Engineer: The target is the CRISPR type III-B/RAMP module-associated protein Cmr5, from Bacillota, or possibly one domain of it: MPENIDFNCALLGQGLARECDAKLLTDALSVLQEQGLYAFFLYLKVCGKEPGQKMSDECVHFLERIPKDAPLFSNGRNGAVFQKLQKIAESIDDILFARDLLMQALVYARYHAKAKGGDKL

The starting design is a 93-residue minibinder: MSMRELLERLMRKLRKLYRDAKREGDERAMASISELMSKTARMMREGASREDLRRLAELFYEAYEENTSNPELAKYFLRHYYFYAFQEKLFSR

Computed backbone of the complex, before any changes:
Amino acid sequence: MPENIDFNCALLGQGLARECDAKLLTDALSVLQEQGLYAFFLYLKVCGKEPGQKMSDECVHFLERIPKDAPLFSNGRNGAVFQKLQKIAESIDDILFARDLLMQALVYARYHAKAKGGDKL
Amino acid sequence: MSMRELLERLMRKLRKLYRDAKREGDERAMASISELMSKTARMMREGASREDLRRLAELFYEAYEENTSNPELAKYFLRHYYFYAFQEKLFSR
């Protein structure tokens, strides 16, 4: 039985909401949506400070595991995120999929952040 | 990128994979890829519905299950199953 990718996106989102404030979540989602996957990781590195690095690390870890039997990022120890991005750039479908997954996770993260402010789960 | 552009890129990749499978004499891969190409071509001609995306994903999963002896091809099929299943989710309300 295939794994539930949407649930995995929700779990990532929940984790990001614990570590990142609403402004970073909104800004990072905007960059990802408008400028793409490479710009997203560059933005986190350059502008995101410690929370941005945590988001980047969590997103990289996520893409190294999802989908379980065919992960989008290689699980190499020497892989800086930009080297992993260079490799995935060989397939437009993989780039689009990675972008869509991270966008969905950030949408969930914003819902979790809103729920905390509104005392809803 | 539009759904039509995405399907056109998929068709080009599938044709390449078919030629590779034929060169290697991999009849199972050829059959799986041919079925994927037939569905993709129909979607390109008639437009893609949500149900078409679901069916395309199912065909990718079937191709994965039928071609586990070719690990790299199987990974390609499985990744595209998840991709099109996710596109189906995004397609509708």
């Amino acid at each position: 039985m295939p794994e539930n990718i949407d649930f995995n996106c929700a779990l990532l989102g929940q984790g990001l909401a614990r570590e990142c404030d609403a402004k970073l979540l909104t800004d990072a989602l905007s960059v990802l949506q408008e400028q793409g996957l490479y710009a997203f990781f560059l933005y986190l590195k350059v502008c995101g400070k410690e929370p941005g690095q945590k988001m980047s690390d969590e997103c990289v870890h996520f893409l190294e595991r999802i989908p379980k039997d065919a992960p989008l990022f290689s699980n190499g120890r020497n892989g800086a995120v930009f080297q992993k991005l260079q490799k995935i750039a060989e397939s437009i479908d993989d780039i689009l999929f990675a972008r869509d997954l991270l966008m969905q996770a950030l949408v969930y993260a914003r819902y979790h952040a809103k729920a905390k402010g509104g005392d809803k789960l | 990128m539009s759904m039509r552009e995405l399907l056109e890129r998929l068709m080009r990749k599938l044709r390449k994979l078919y030629r590779d499978a034929k060169r290697e004499g991999d009849e199972r891969a050829m059959a799986s890829i041919s079925e994927l190409m037939s569905k993709t071509a129909r979607m390109m001609r008639e437009g893609a519905s949500r149900e078409d995306l679901r069916r395309l994903a199912e065909l990718f999963y079937e191709a994965y299950e039928e071609n586990t002896s070719n690990p790299e091809l199987a990974k390609y099929f499985l990744r595209h199953y998840y991709f099109y299943a996710f596109q189906e989710k995004l397609f509708s309300r």

Where do they meet?

Analyst: Mostly along the binder's fourth helix. It faces a helical surface of the target, where Leu96 and Phe97 lie among the acidic Asp93, Asp94 and Asp100. It also reaches the target's N-terminal Pro2, Glu3 and Ile5, and a loop from Pro67 to Leu72. Every structure and change in binding here is computed rather than measured.

Engineer: In the first round, is binding diminished when the binder carries Y61G and R79V?

Analyst: Yes, predicted binding is greatly diminished. Tyr61, in the binder's third helix, rests against the target's Pro2. Arg79, in the fourth, forms a salt bridge with the target's Asp94 and hydrogen-bonds to the backbone of Ala70 and Pro71. Glycine and valine lack the ring, reach and charge for those roles, and the variant cannot be placed reliably.

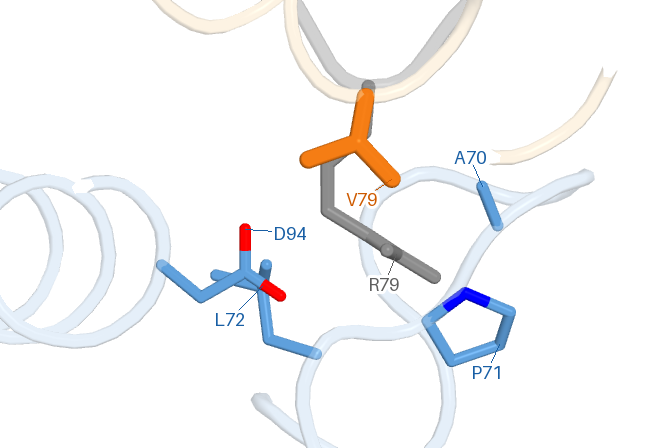
R79V near the target's Ala70, Pro71, Leu72 and Asp94, with the old side chain gray, the new one orange and target residues blue. Dashes in these pictures mark polar contacts in a single prediction; the text goes by what most predictions agree on, which may be fewer bonds.

Engineer: Do Y81V and F83M strengthen binding?

Analyst: No, predicted binding gets much weaker, with no dependable model of the complex. In the binder's fourth helix, Tyr81 covers the target's Pro2, and Phe83 lies against Leu96 and Phe97. Both replacements are hydrophobic, so the flat ring shape may matter at one or both positions.

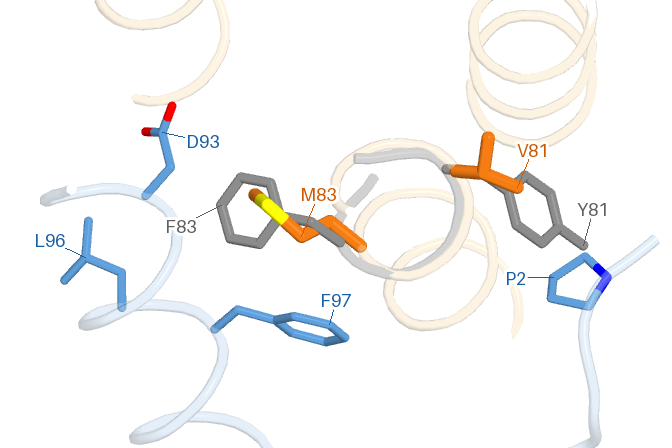
Y81V and F83M with the target's Pro2, Asp93, Leu96 and Phe97.

Engineer: Do Y81I and Y82F weaken the interaction?

Analyst: Yes, the modelled interaction weakens sharply. The binder's Tyr82 nestles among the target's Pro2, Glu3, Ile5, Pro67 and Phe97, hydrogen-bonding to the Glu3 backbone. Phenylalanine, lacking the hydroxyl, loses that bond and the Pro2 contact. The binder's Ile81 meets the target's Met1 instead, and Tyr61 also leaves Pro2, suggesting a looser hold on the target's N-terminus.

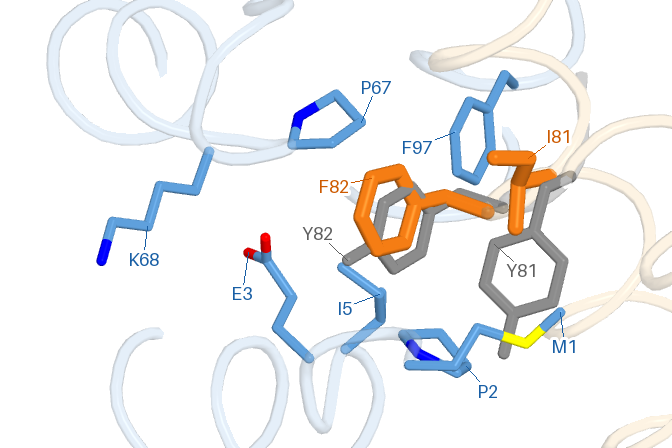
Y81I and Y82F with the target's Met1, Pro2, Glu3, Ile5, Pro67 and Phe97.

Engineer: Quick question: do R9N and F86H make it bind better?

Analyst: Yes, predicted binding goes up, and this becomes the best design so far. In the binder's first helix, Asn9 settles against the target's Ile92, which arginine only grazed. In the fourth, His86 gives up phenylalanine's contacts with the target's Ile5, Cys9, Leu101 and Gln104, but stays against Phe97 and Asp100, and hydrogen-bonds to the latter. The binder's Gln87 loses its own bond to Asp100, and Phe83 and Lys89 shed some packing. A polar ring plausibly suits this acidic spot, though either mutation could explain the gain.

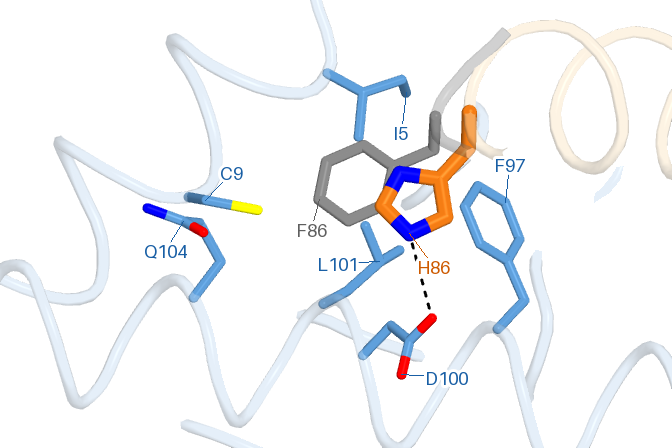
F86H with the target's Ile5, Cys9, Phe97, Asp100, Leu101 and Gln104.

Engineer: Is a variant adding Y82Q and F83P worse than the best design so far?

Analyst: Yes, far worse in the prediction, and its position on the target is uncertain. The binder loses the Tyr82 ring and the Phe83 ring, which now lies against the target's Asp93 and Phe97. Proline may also distort the fourth helix.

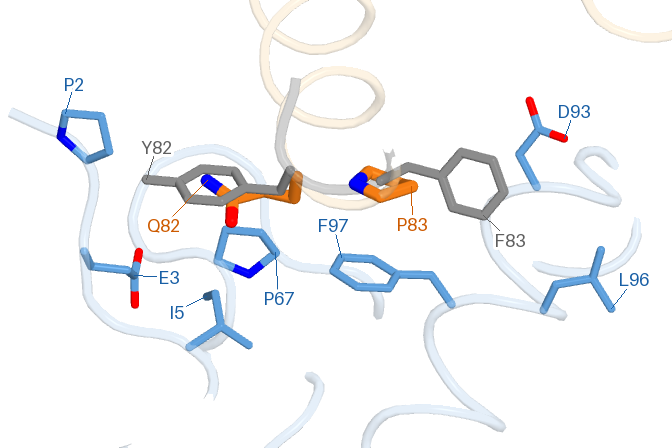
Y82Q and F83P, overlaid on the earlier design's pose, with the target's Pro2, Glu3, Ile5, Pro67, Asp93 and Phe97.

Engineer: Which way do L6K and Y82F shift affinity?

Analyst: Downward; predicted affinity drops steeply. Leu6, in the binder's first helix, only skimmed the target's Asp93 and Leu96. Lysine leans on Leu96, as the binder's Phe83 now does again. But Phe82 loses the target's Pro2 and Glu3, hydrogen bond included, and the binder's Tyr61 slips off Pro2. With both Y82F variants faring badly, the hydroxyl looks important.

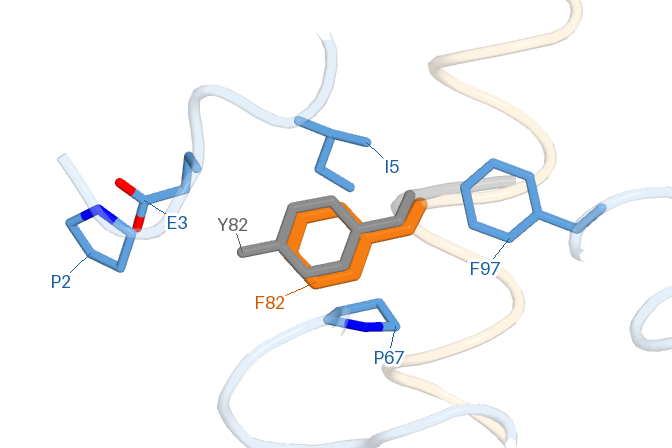
Y82F with the target's Pro2, Glu3, Ile5, Pro67 and Phe97.

Engineer: Is binding diminished with L78V and Q87N?

Analyst: Yes, diminished in the model. Both shorten side chains in the binder's fourth helix. Leu78 sits against the target's Asp69 and Ala70, which valine hardly reaches, and Asn87 loses glutamine's faint contact with the target's Asp100. Length probably matters at one or both.

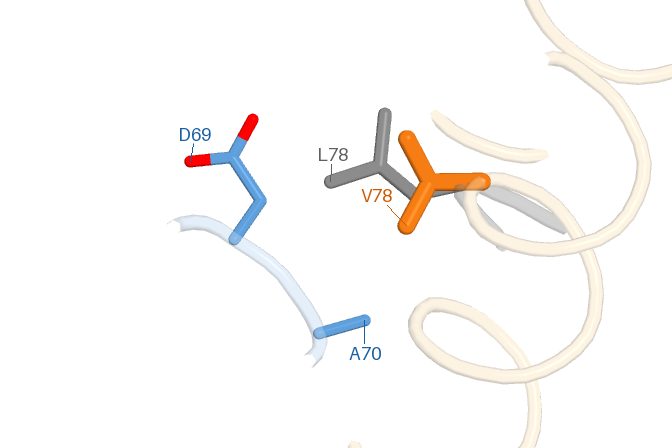
L78V with the target's Asp69 and Ala70.

Engineer: Do E27Y and H80R strengthen binding?

Analyst: No, predicted binding stays about the same, and neither is kept. Position 27, in the binder's second helix, has no lasting contact with the target either way. In the fourth, Arg80 trades histidine's hydrogen bond to the target's Asp93 for salt bridges with Asp93 and Asp94. The binder's Tyr61 also gains a bond to the target's Met1 backbone. These contacts look favorable and do not explain the flat result.

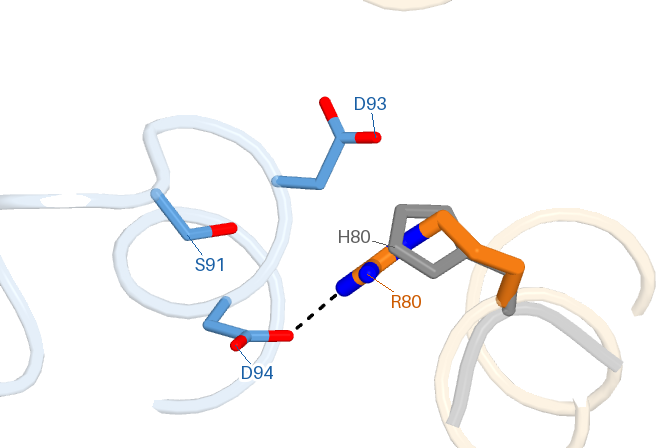
H80R with the target's Ser91, Asp93 and Asp94.

Engineer: Do R79K and Y81R weaken the interaction?

Analyst: Yes, the predicted interaction weakens. The binder's Lys79 preserves the salt bridge to the target's Asp94 and the contact with Ala70, but loses arginine's contact with Leu72. The binder's Arg81 only brushes the target's Pro2. Keeping the charge at 79 is not enough here, though the lost ring at 81 could be responsible.

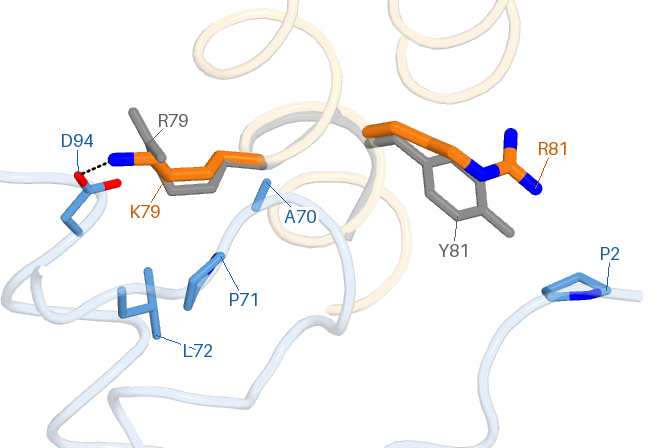
R79K and Y81R with the target's Pro2, Ala70, Leu72 and Asp94.

Engineer: Do Y61R and R79A make it bind better?

Analyst: No, it is predicted to bind much worse, and no convincing arrangement emerges. Alanine cannot reach the target's Asp94 or Leu72 as the binder's Arg79 does, and arginine at 61 is probably a poorer partner than tyrosine for the target's Pro2.

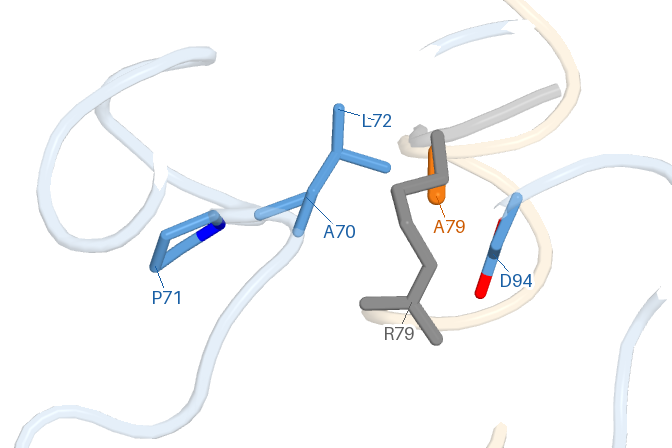
R79A with the target's Ala70, Pro71, Leu72 and Asp94.

Engineer: Is the variant with R79Y and F83Y worse than the best design so far?

Analyst: Yes, much worse by prediction, with no trustworthy placement. Tyrosine at binder position 79 cannot form a salt bridge with the target's Asp94. At 83 it keeps the ring but adds a hydroxyl, which may fit poorly near the target's Asp93 and Phe97.

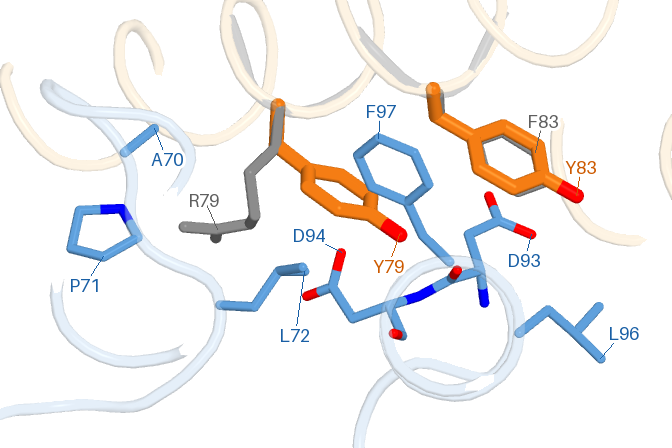
R79Y and F83Y, overlaid on the earlier design's pose, with the target's Ala70, Leu72, Asp93, Asp94 and Phe97.

Engineer: Which way do Y64R and K75L move affinity?

Analyst: Downward; computed affinity falls a long way. Tyr64, in the binder's third helix, grazes the target's Asp69, and arginine loses even that. In the fourth helix, Leu75 touches the target's Ala70, as lysine did. The binder's Tyr82, however, moves its hydrogen bond from the target's Glu3 backbone to Asp69, so the damage may be indirect.

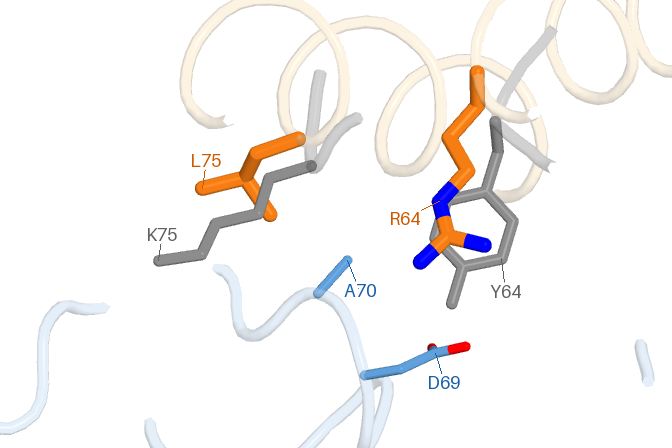
Y64R and K75L with the target's Asp69 and Ala70.

Engineer: Is binding diminished with L6I and Y82K?

Analyst: Yes, predicted binding is severely diminished, and the complex cannot be modelled with confidence. Isoleucine is a mild change at a binder position that scarcely meets the target. The likelier cause is flexible, charged lysine replacing the ring between the target's Ile5, Pro67 and Phe97.

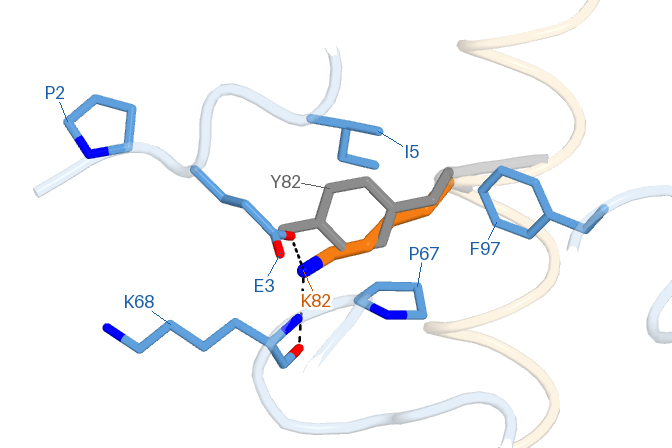
Y82K with the target's Pro2, Glu3, Ile5, Pro67 and Phe97.

Engineer: Do L10N and S92G strengthen binding?

Analyst: Yes, they strengthen predicted binding, and both join the best design so far. Neither binder position, 10 in the first helix or 92 in the tail, holds a contact with the target before or after. Yet the binder's Lys13 gains a hydrogen bond to the target's Ser91 and a salt bridge with Asp93, while Arg79 bonds to the target's Ala70 backbone. The binder may be seated a little differently.

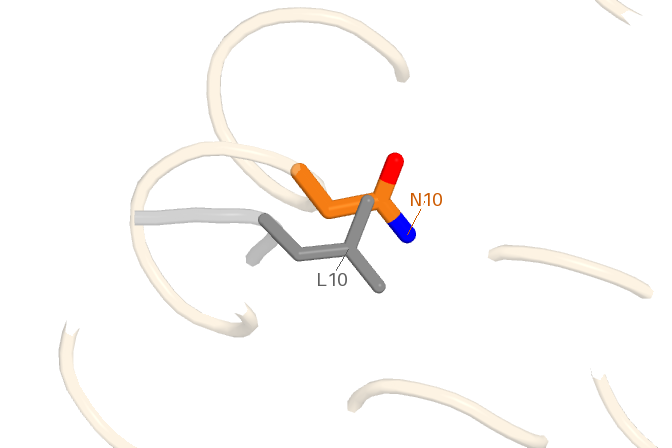
L10N, with no target residue close enough to be drawn.

Engineer: Do Y61W and K75L weaken the interaction?

Analyst: Yes, the modelled interaction weakens greatly. The binder's Trp61 still covers the target's Pro2 but loses the hydrogen bond tyrosine now makes to the target's Met1 backbone. The binder's Leu75 stays against the target's Ala70, while Arg79 loses its bond there. Preserved packing seems not to make up for those bonds.

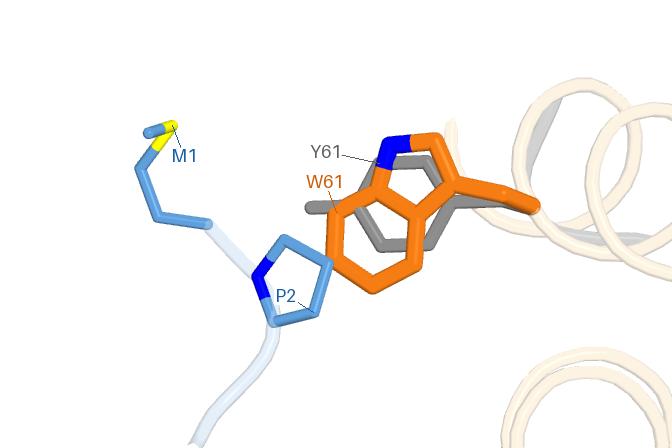
Y61W with the target's Met1 and Pro2.

Engineer: Do K13A and L78E make it bind better?

Analyst: No, it is expected to bind worse. The binder's Ala13 forfeits lysine's links to the target's Ser91 and Asp93. Its Glu78 still touches the target's Ala70 but puts a negative charge beside Asp69, which probably repels it. The binder's Arg79 also shifts its packing from the target's Leu72 to Ala70.

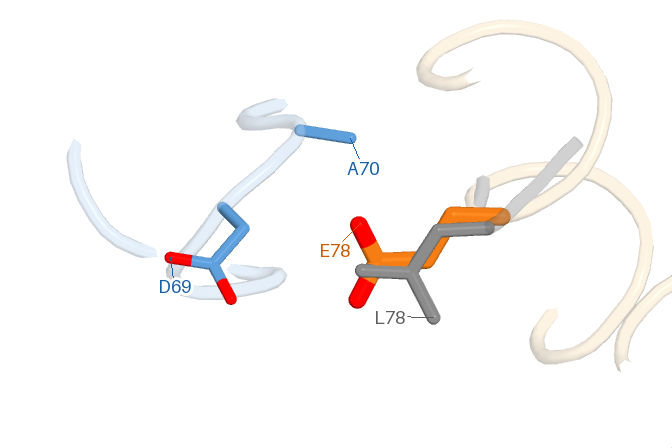
L78E with the target's Asp69 and Ala70.

Engineer: Is the variant with Y64F and K75L worse than the best design so far?

Analyst: Yes, far worse as predicted, with no reliable binding position. The binder loses a hydroxyl near the target's Asp69 and a charged side chain beside Ala70. Every K75L variant has fared badly, which casts suspicion on leucine there, although it never appears alone.

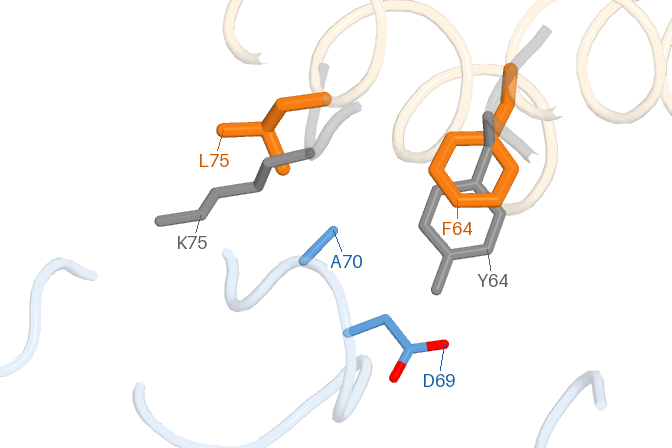
Y64F and K75L with the target's Asp69 and Ala70.

Engineer: Which way do K75E and H80K shift affinity?

Analyst: Upward; predicted affinity rises, and both are kept. The binder's Glu75 still touches the target's Ala70, so a positive charge is apparently unnecessary there. Its Lys80 replaces histidine's hydrogen bond to the target's Asp93 with salt bridges to Asp93 and Asp94. That suits the acidic patch, but arginine made such bridges without a gain, so lysine cannot take sole credit.

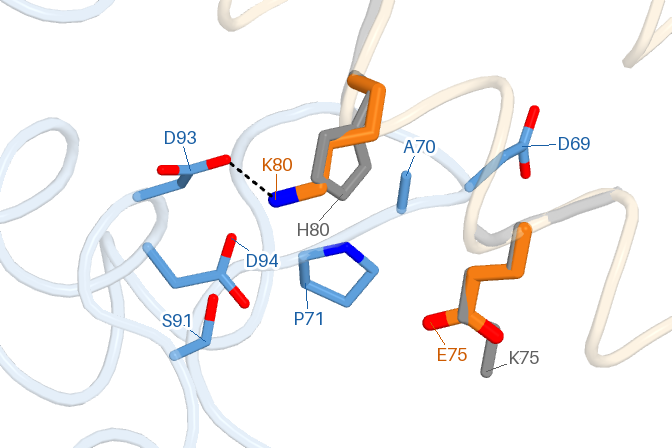
K75E and H80K with the target's Asp69, Ala70, Asp93 and Asp94.

Engineer: Which design is best overall?

Analyst: That one, carrying R9N, L10N, K75E, H80K, F86H and S92G. It has a confidently modelled interface and is predicted to bind far better than the starting design.

Its sequence is: MSMRELLENNMRKLRKLYRDAKREGDERAMASISELMSKTARMMREGASREDLRRLAELFYEAYEENTSNPELAEYFLRKYYFYAHQEKLFGR

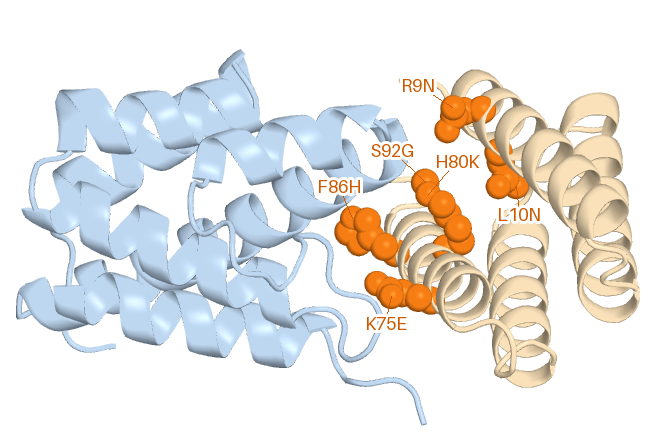
The whole final complex, with the target pale blue, the binder pale orange and side chains that differ from the start as orange spheres.

Engineer: So what does this target want from a binder?

Analyst: With the caution that mutations always came in pairs, the predictions favor an aromatic core: the binder's Tyr61 and Tyr81 against the target's Pro2, Tyr82 bonded to the Glu3 backbone, and Phe83 against Phe97. Along the target's loop, they favor the binder's Leu78 at Asp69 and Ala70, and Arg79, which in the final model rests on Leu72.

Around that core, they favor polar partners for the target's acidic helix: the binder's Lys80 for Asp93 and Asp94, His86 for Asp100, Asn9 for Asp93, and Lys13 for nearby Ser91. Binder position 75 seems to prefer a charged side chain, of either sign, to leucine.

They argue against replacing the core rings, even with similar ones, giving up the binder's Arg79, or putting a shorter or acidic side chain at its position 78.